# Nanobody mutations against a four-helix bundle protein

The starting design was a nanobody (VHH) seated against the helices and N-terminal segment of a four-helix bundle protein from candidate-phyla bacteria. All complexes described here were modeled, and all binding outcomes were predicted from them rather than measured.

Target sequence: MAQIVTYRDLVVWQRSVEMVVAIYSLTELFPTAERYGLTAQMRRAAVSVPSNIAEGRRRGSRKEYRQFMLIAYGSGAELETQIEIAKRLSFGDSEHFDKAESLLSEVMRMLNKVLSILRS

Starting binder sequence: QVQLVESGGGVVQPGRSLRLSCAASGFLFFEFPTGWYRQAPGKQRELVARIDVIEDTINYADSVKGRFTISRDNSKNTMYLQMNSLKPEDTAVYYCAAEIYTGRGKKYNYWGQGTQVTVSS

This is the structural model for those sequences.
């Protein structure tokens, strides 16, 4: 039977969705005053990662695949910065930060590898 | 559509070498954990060598460590198994595989048709 691979089958997509869930869990601990501030910004950056992975894979060309993976990578870097800010403000706790950072690190390493391969 | 096509099998004498190749279409090898499995007559299919997707960590079955080498050429979307110092117990059908997790973590292996390796005098 012929099988078709979609973005849902990509490990990088699956891990990035898990990372988004971890970010939502982490940001739920943030002060209510941040609902429309850092909480919203971090959730938006996090959701952008799997969203752009999916769009790049669906587009079907190597160039577009790379372009959207670059956007996902940039959103991941934005999120890394926001996590650092949240830590310095003492939002959240170490357990939730560790889980979110571990998943994000995994995703970022996979994206970096993919971008390196797709350069040509 | 996913296709995996193995080649390079044959009949060889003990102590000799073979290189298996697997060409893939419908996906890119670096997108998934991938590897080689083998199945001898009357036995269950067993892992031979595997490359993970996160850090490209390679794992070998104990029976082939030091003799077999798995590799990938990402530019050709081809995976290889270099088999040195072949023994009669390496006789099996060798399958190229990609490990794909459908839905929320259910593992499904995509397989090629297999290529026969026979090691005998």
């Amino acid at each position: 039977m012929a099988q078709i691979v979609t973005y849902r089958d990509l490990v990088v997509w699956q891990r990035s969705v898990e990372m988004v869930v971890a970010i939502y869990s982490l940001t739920e601990l943030f002060p209510t005053a941040e609902r429309y501030g850092l909480t919203a910004q971090m959730r938006r950056a996090a959701v952008s990662v799997p969203s752009n992975i999916a769009e790049g894979r669906r587009r079907g060309s190597r160039k577009e695949y790379r372009q959207f993976m670059l956007i996902a990578y940039g959103s991941g870097a934005e999120l890394e910065t926001q996590i650092e800010i949240a830590k310095r403000l003492s939002f959240g706790d170490s357990e939730h930060f560790d889980k979110a950072e571990s998943l994000l690190s995994e995703v970022m390493r996979m994206l970096n590898k993919v971008l390196s391969i797709l350069r040509s | 559509q996913v296709q995996l096509v193995e080649s390079g099998g044959g009949v060889v004498q003990p102590g000799r070498s073979l290189r298996l190749s697997c060409a893939a279409s419908g996906f890119l090898f670096f997108e998934f954990p991938t590897g080689w499995y083998r199945q001898a007559p009357g036995k269950q299919r067993e892992l031979v060598a595997r490359i993970d997707v996160i850090e490209d960590t390679i794992n070998y079955a104990d029976s082939v460590k030091g003799r077999f080498t798995i590799s990938r050429d990402n530019s050709k979307n081809t995976m290889y198994l270099q088999m040195n110092s072949l023994k009669p117990e390496d006789t099996a059908v060798y399958y190229c595989a990609a490990e794909i997790y459908t839905g929320r973590g259910k593992k499904y292996n995509y397989w090629g048709q297999g290529t026969q390796v026979t090691v005998s005098s």

Numbering is sequential along each chain, with no antibody scheme applied. In the binder's CDR1, F30 lay against target V114, I117 and L118, E31 paired with target R57, and F32 covered target V5, D9 and L10. CDR2 met the target helix carrying R109 and K113, while CDR3 reached target Q3, D9 and Q14. Each round was compared with the working design, the best one up to that point.

## Round 1: V to A at position 53

The binder was changed by V to A at position 53, and what followed was a predicted impairment of binding. In CDR2, V53 had rested on target V11 and made a backbone hydrogen bond to target K113. Alanine held neither, and binder F30 also lost its bond to that lysine. Valine's branched side chain probably helped seat the loop, and it was retained.

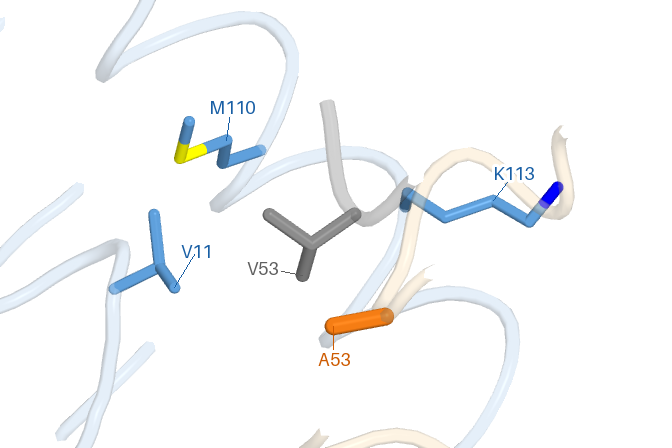
V to A at position 53, with the old side chain gray, the new one orange, and target V11, M110 and K113 blue. Dashes in these pictures mark polar contacts in a single prediction; some don't hold up in repeat predictions, and the text doesn't count them.

## Round 2: E to F at position 31

Taken on its own, E to F at position 31 appeared to strongly disfavor predicted binding. Binder E31 had touched target L10, formed a salt bridge with R57 and hydrogen-bonded to Y65. Phenylalanine can supply neither polar interaction, a likely cause, though the variant could not be placed reliably. Glutamate stayed.

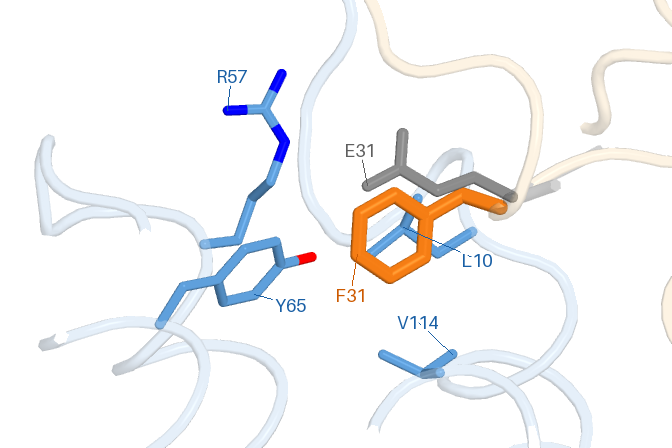
E to F at position 31, with target L10, R57, Y65 and V114.

## Round 3: V to K at position 53 and T to S at position 102

I'd call V to K at position 53 with T to S at position 102 a heavy loser for predicted binding. Binder V53 had sat against target V11, whereas T102 in CDR3 only grazed target D9. A lysine near target K113 might be repelled, but no dependable pose emerged and neither mutation was tested alone. Both were dropped.

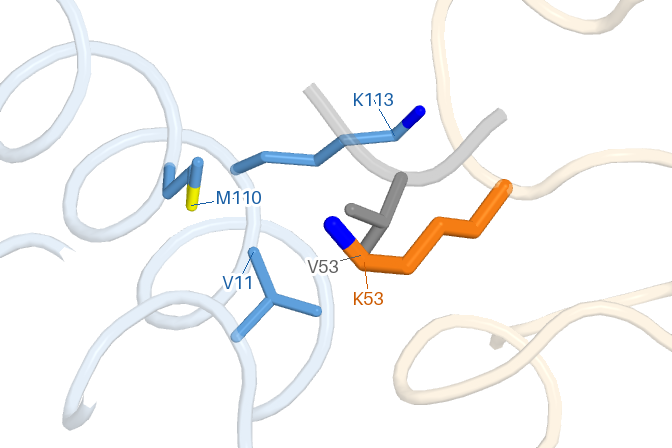
V to K at position 53, with target V11, M110 and K113.

## Round 4: Y to T at position 101

If I had to sum up the prediction for Y to T at position 101 in a word, it'd be better. Both residues made a backbone hydrogen bond from CDR3 to target Q14, so that contact did not need the ring. Elsewhere, binder E55 gained packing against target R109, though the contacts do not clearly explain the improvement. T101 entered the working design.

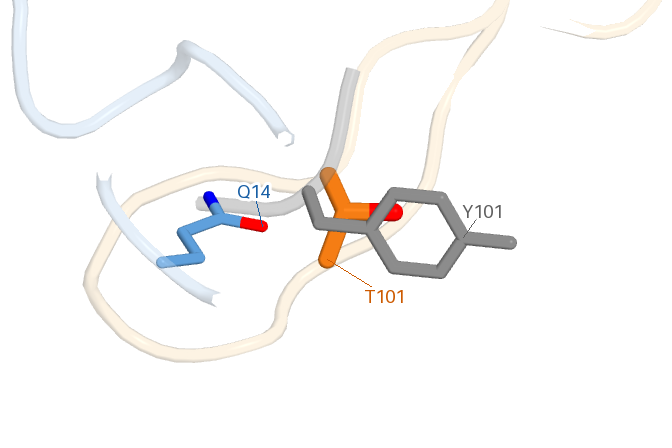
Y to T at position 101, with target Q14.

## Round 5: L to Y at position 28

The modeled interface after L to Y at position 28 was plausibly more stable. This CDR1 leucine had only brushed target Y65, while tyrosine packed against it, perhaps because a broad ring reaches an aromatic neighbor more easily. Binder Q1 and V2 also gained contact with target A2 and V5, respectively, and the backbone of binder G26 bonded to target R57. Y28 was carried forward.

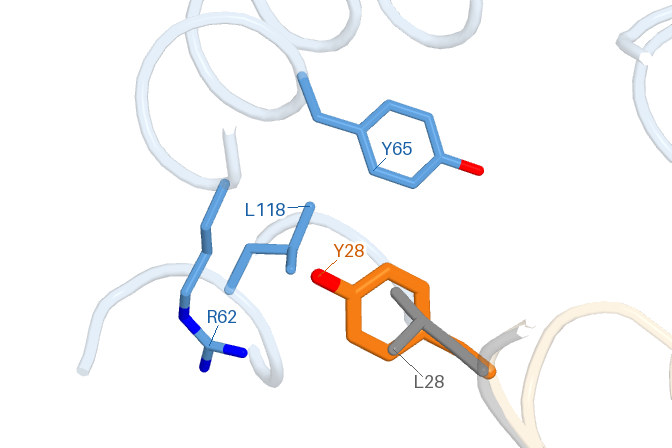
L to Y at position 28, with target R62, Y65 and L118.

## Round 6: D to Q at position 56

Changing the binder by D to Q at position 56 had no net effect on predicted binding. The CDR2 aspartate had formed a salt bridge with target K113. Glutamine found no lasting contact, and binder V53 lost its backbone bond to the same lysine. The bridge may have contributed little, as often happens when water competes for the charges. D56 remained.

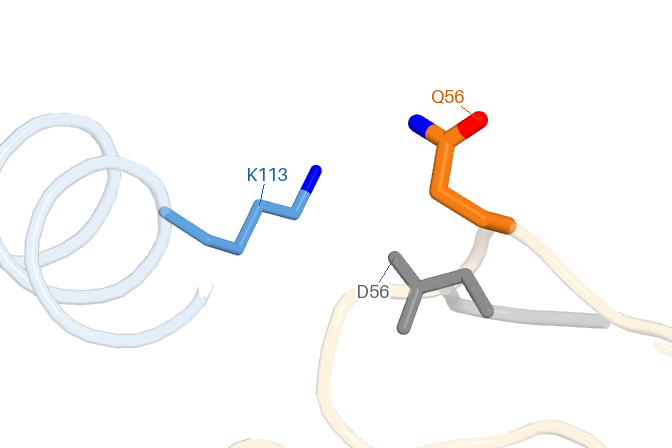
D to Q at position 56, with target K113.

## Round 7: V to S at position 53

By itself, V to S at position 53 appeared to disfavor binding in the model. Serine preserved the backbone hydrogen bond to target K113 but gave up the packing on target V11. This suggests that the bond was not enough and that valine's nonpolar bulk mattered. The mutation was discarded.

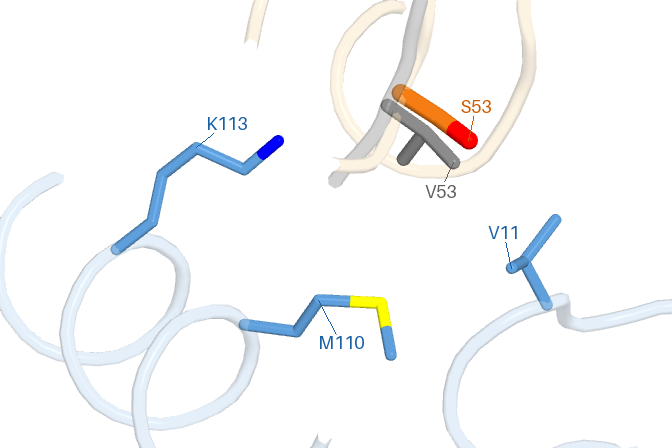
V to S at position 53, with target V11, M110 and K113.

## Round 8: E to F at position 31

I'd call E to F at position 31, now alongside Y28 and T101, a loser for predicted binding by a wide margin. The ring lay against target L10, V12, Y65 and V114, but the salt bridge to R57 and hydrogen bond to Y65 were gone. Binder V2 also let go of target Q3, and binder G26 of target R57. Added hydrophobic contact apparently could not replace the polar pairing, so E31 stayed.

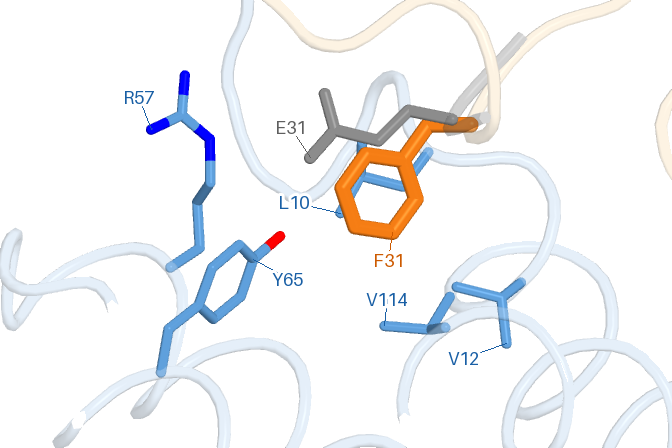
E to F at position 31, with target L10, V12, R57, Y65 and V114.

## Round 9: I to V at position 100

In a word, the prediction for I to V at position 100 was neutral. The shorter CDR3 side chain leaned on target D9 as isoleucine had, suggesting that the extra carbon was dispensable. Binder Q1 lost contact with target A2 at no evident cost. The working design kept I100.

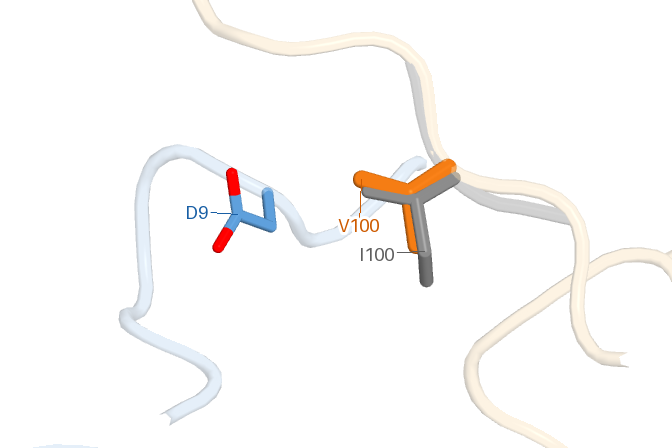
I to V at position 100, with target D9.

## Round 10: E to M at position 31 and T to G at position 102

After E to M at position 31 and T to G at position 102, the modeled interface was plausibly far less stable. Methionine still touched target L10 but lost R57 and Y65. Binder T102 had skimmed target R8, D9 and Q14, and glycine skimmed only D9. Binder F30 regained a backbone bond to target K113. The missing carboxylate is the likelier cause, although the glycine may have contributed. Neither mutation was kept.

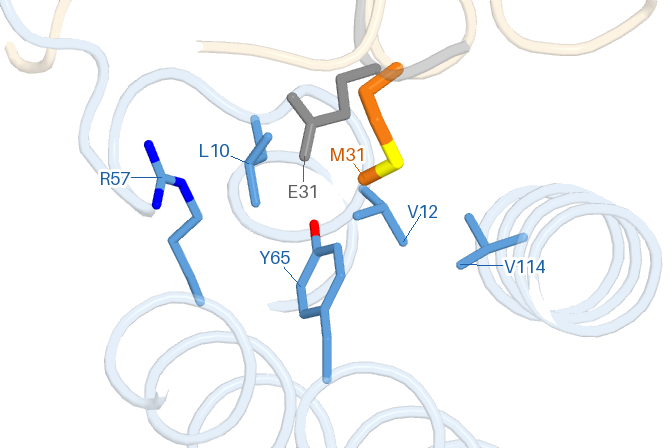
E to M at position 31, with target L10, V12, R57, Y65 and V114.

## Round 11: I to R at position 100

The binder was changed by I to R at position 100, and no net effect on computed binding followed. Arginine kept the packing on target D9 and added a salt bridge to it. Meanwhile, binder F32 lost target L10, binder V53 traded target V11 and K113 for I117, and binder I54 picked up target K113. These shifts may have offset the new charge pair. I100 remained.

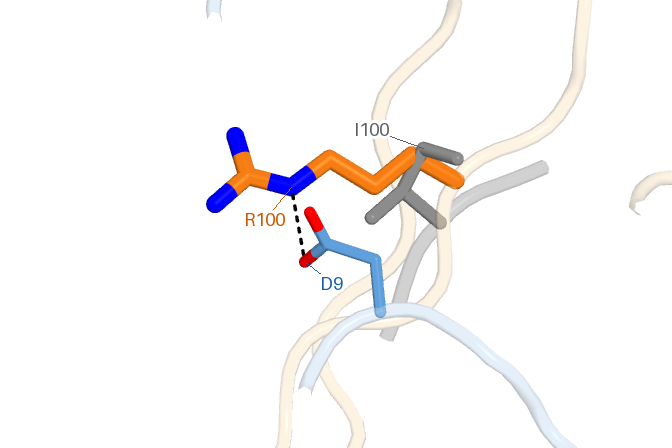
I to R at position 100, with target D9.

## Round 12: V to A at position 53 and T to G at position 102

Taken together, V to A at position 53 and T to G at position 102 appeared to disfavor predicted binding. Alanine lost target V11 and scarcely reached K113, glycine only grazed target D9, and binder Q1 left target A2. The result resembled that of A53 alone in round 1, which points toward the loss of valine. The pair was set aside.

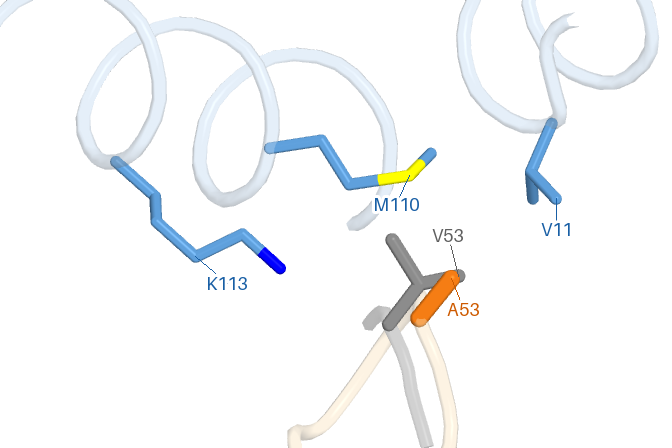
V to A at position 53, with target V11, M110 and K113.

## Round 13: E to R at position 31

I'd call E to R at position 31 a major loser for predicted binding. It put a positive charge where glutamate had paired with target R57 and bonded to Y65. Repulsion and crowding are reasonable guesses, but the variant had no trustworthy pose in which to check them. E31 was retained.

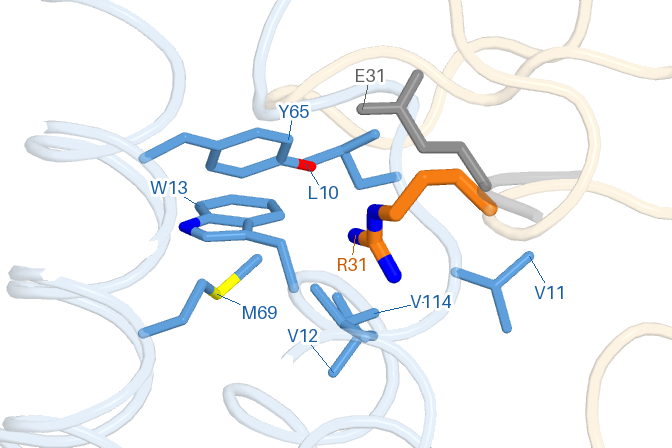
E to R at position 31, laid onto the earlier design's pose, with target L10, V11, V12, W13, Y65, M69 and V114.

## Round 14: F to H at position 32

Summed up in a word, the prediction for F to H at position 32 was worse. Histidine maintained contact with target D9 and L10 but lost V5, and binder G26 lost its bond to target R57. The smaller, more polar ring probably covered this largely nonpolar patch less well. F32 stayed.

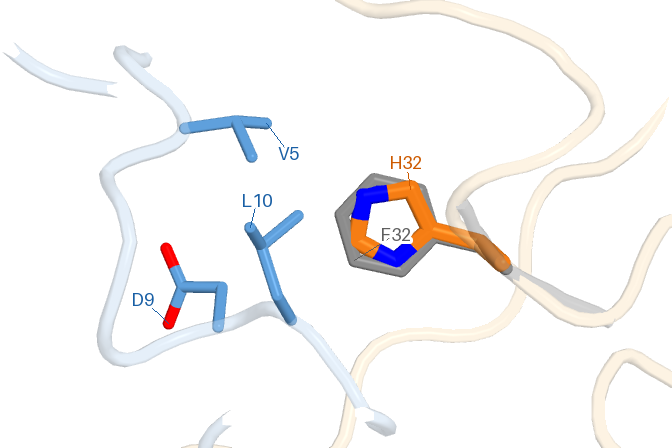
F to H at position 32, with target V5, D9 and L10.

## Round 15: F to Y at position 30 and Y to T at position 108

The modeled interface after F to Y at position 30 and Y to T at position 108 was plausibly more stable. Binder Y30 stayed on target V114 and I117, left L118, and gained a backbone hydrogen bond to K113. In CDR3, Y108 had hardly met target Q3, and threonine made no persistent contact. Binder V2 lost target V5, binder G26 lost target R57, and binder E31 stopped packing on target Y65 while still bonding to it. These mixed changes do not settle the cause, and neither mutation can be credited alone. Both were kept.

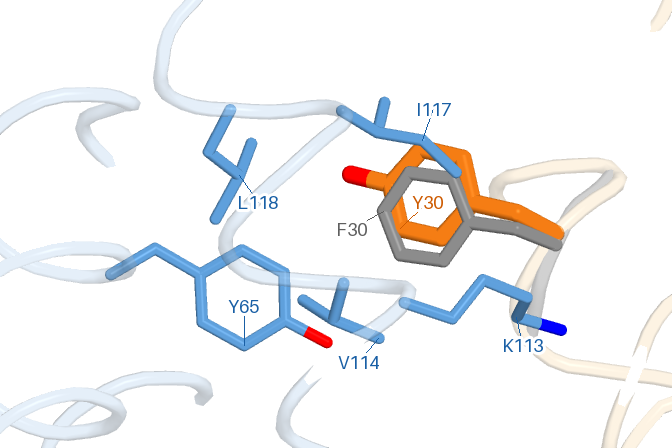
F to Y at position 30, with target Y65, K113, V114, I117 and L118.

## The design with Y28, Y30, T101 and T108

The best design overall combined L to Y at position 28, F to Y at position 30, and Y to T at positions 101 and 108. It was predicted to bind far better than the start, with moderate confidence in the modeled interface.

Final binder sequence: QVQLVESGGGVVQPGRSLRLSCAASGFYFYEFPTGWYRQAPGKQRELVARIDVIEDTINYADSVKGRFTISRDNSKNTMYLQMNSLKPEDTAVYYCAAEITTGRGKKTNYWGQGTQVTVSS

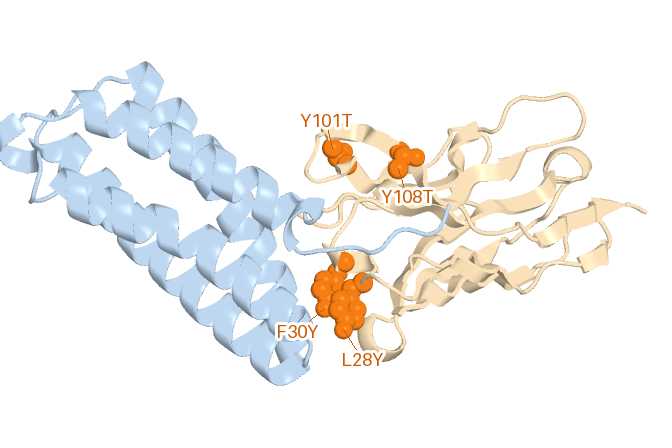
The final complex, with the target pale blue, the binder pale orange, and side chains that differ from the start as orange spheres.

## What the predictions favor

The predictions favor a binder anchored through CDR1, above all by a glutamate at position 31 facing target R57 and Y65. Around it they favor aromatic side chains: tyrosine at 28 against target Y65, phenylalanine at 32 over target V5 and L10, and a ring at 30 on target V114 and I117. Tyrosine at 30 was supported only together with threonine at 108.

In CDR2, they favor a branched, nonpolar valine at 53 against target V11, while the charge at 56 appeared dispensable. In CDR3, threonine was preferred to tyrosine at 101, and isoleucine, valine and arginine served about equally at 100. The changes to avoid are hydrophobic or positive replacements at 31, smaller side chains at 53, and histidine at 32.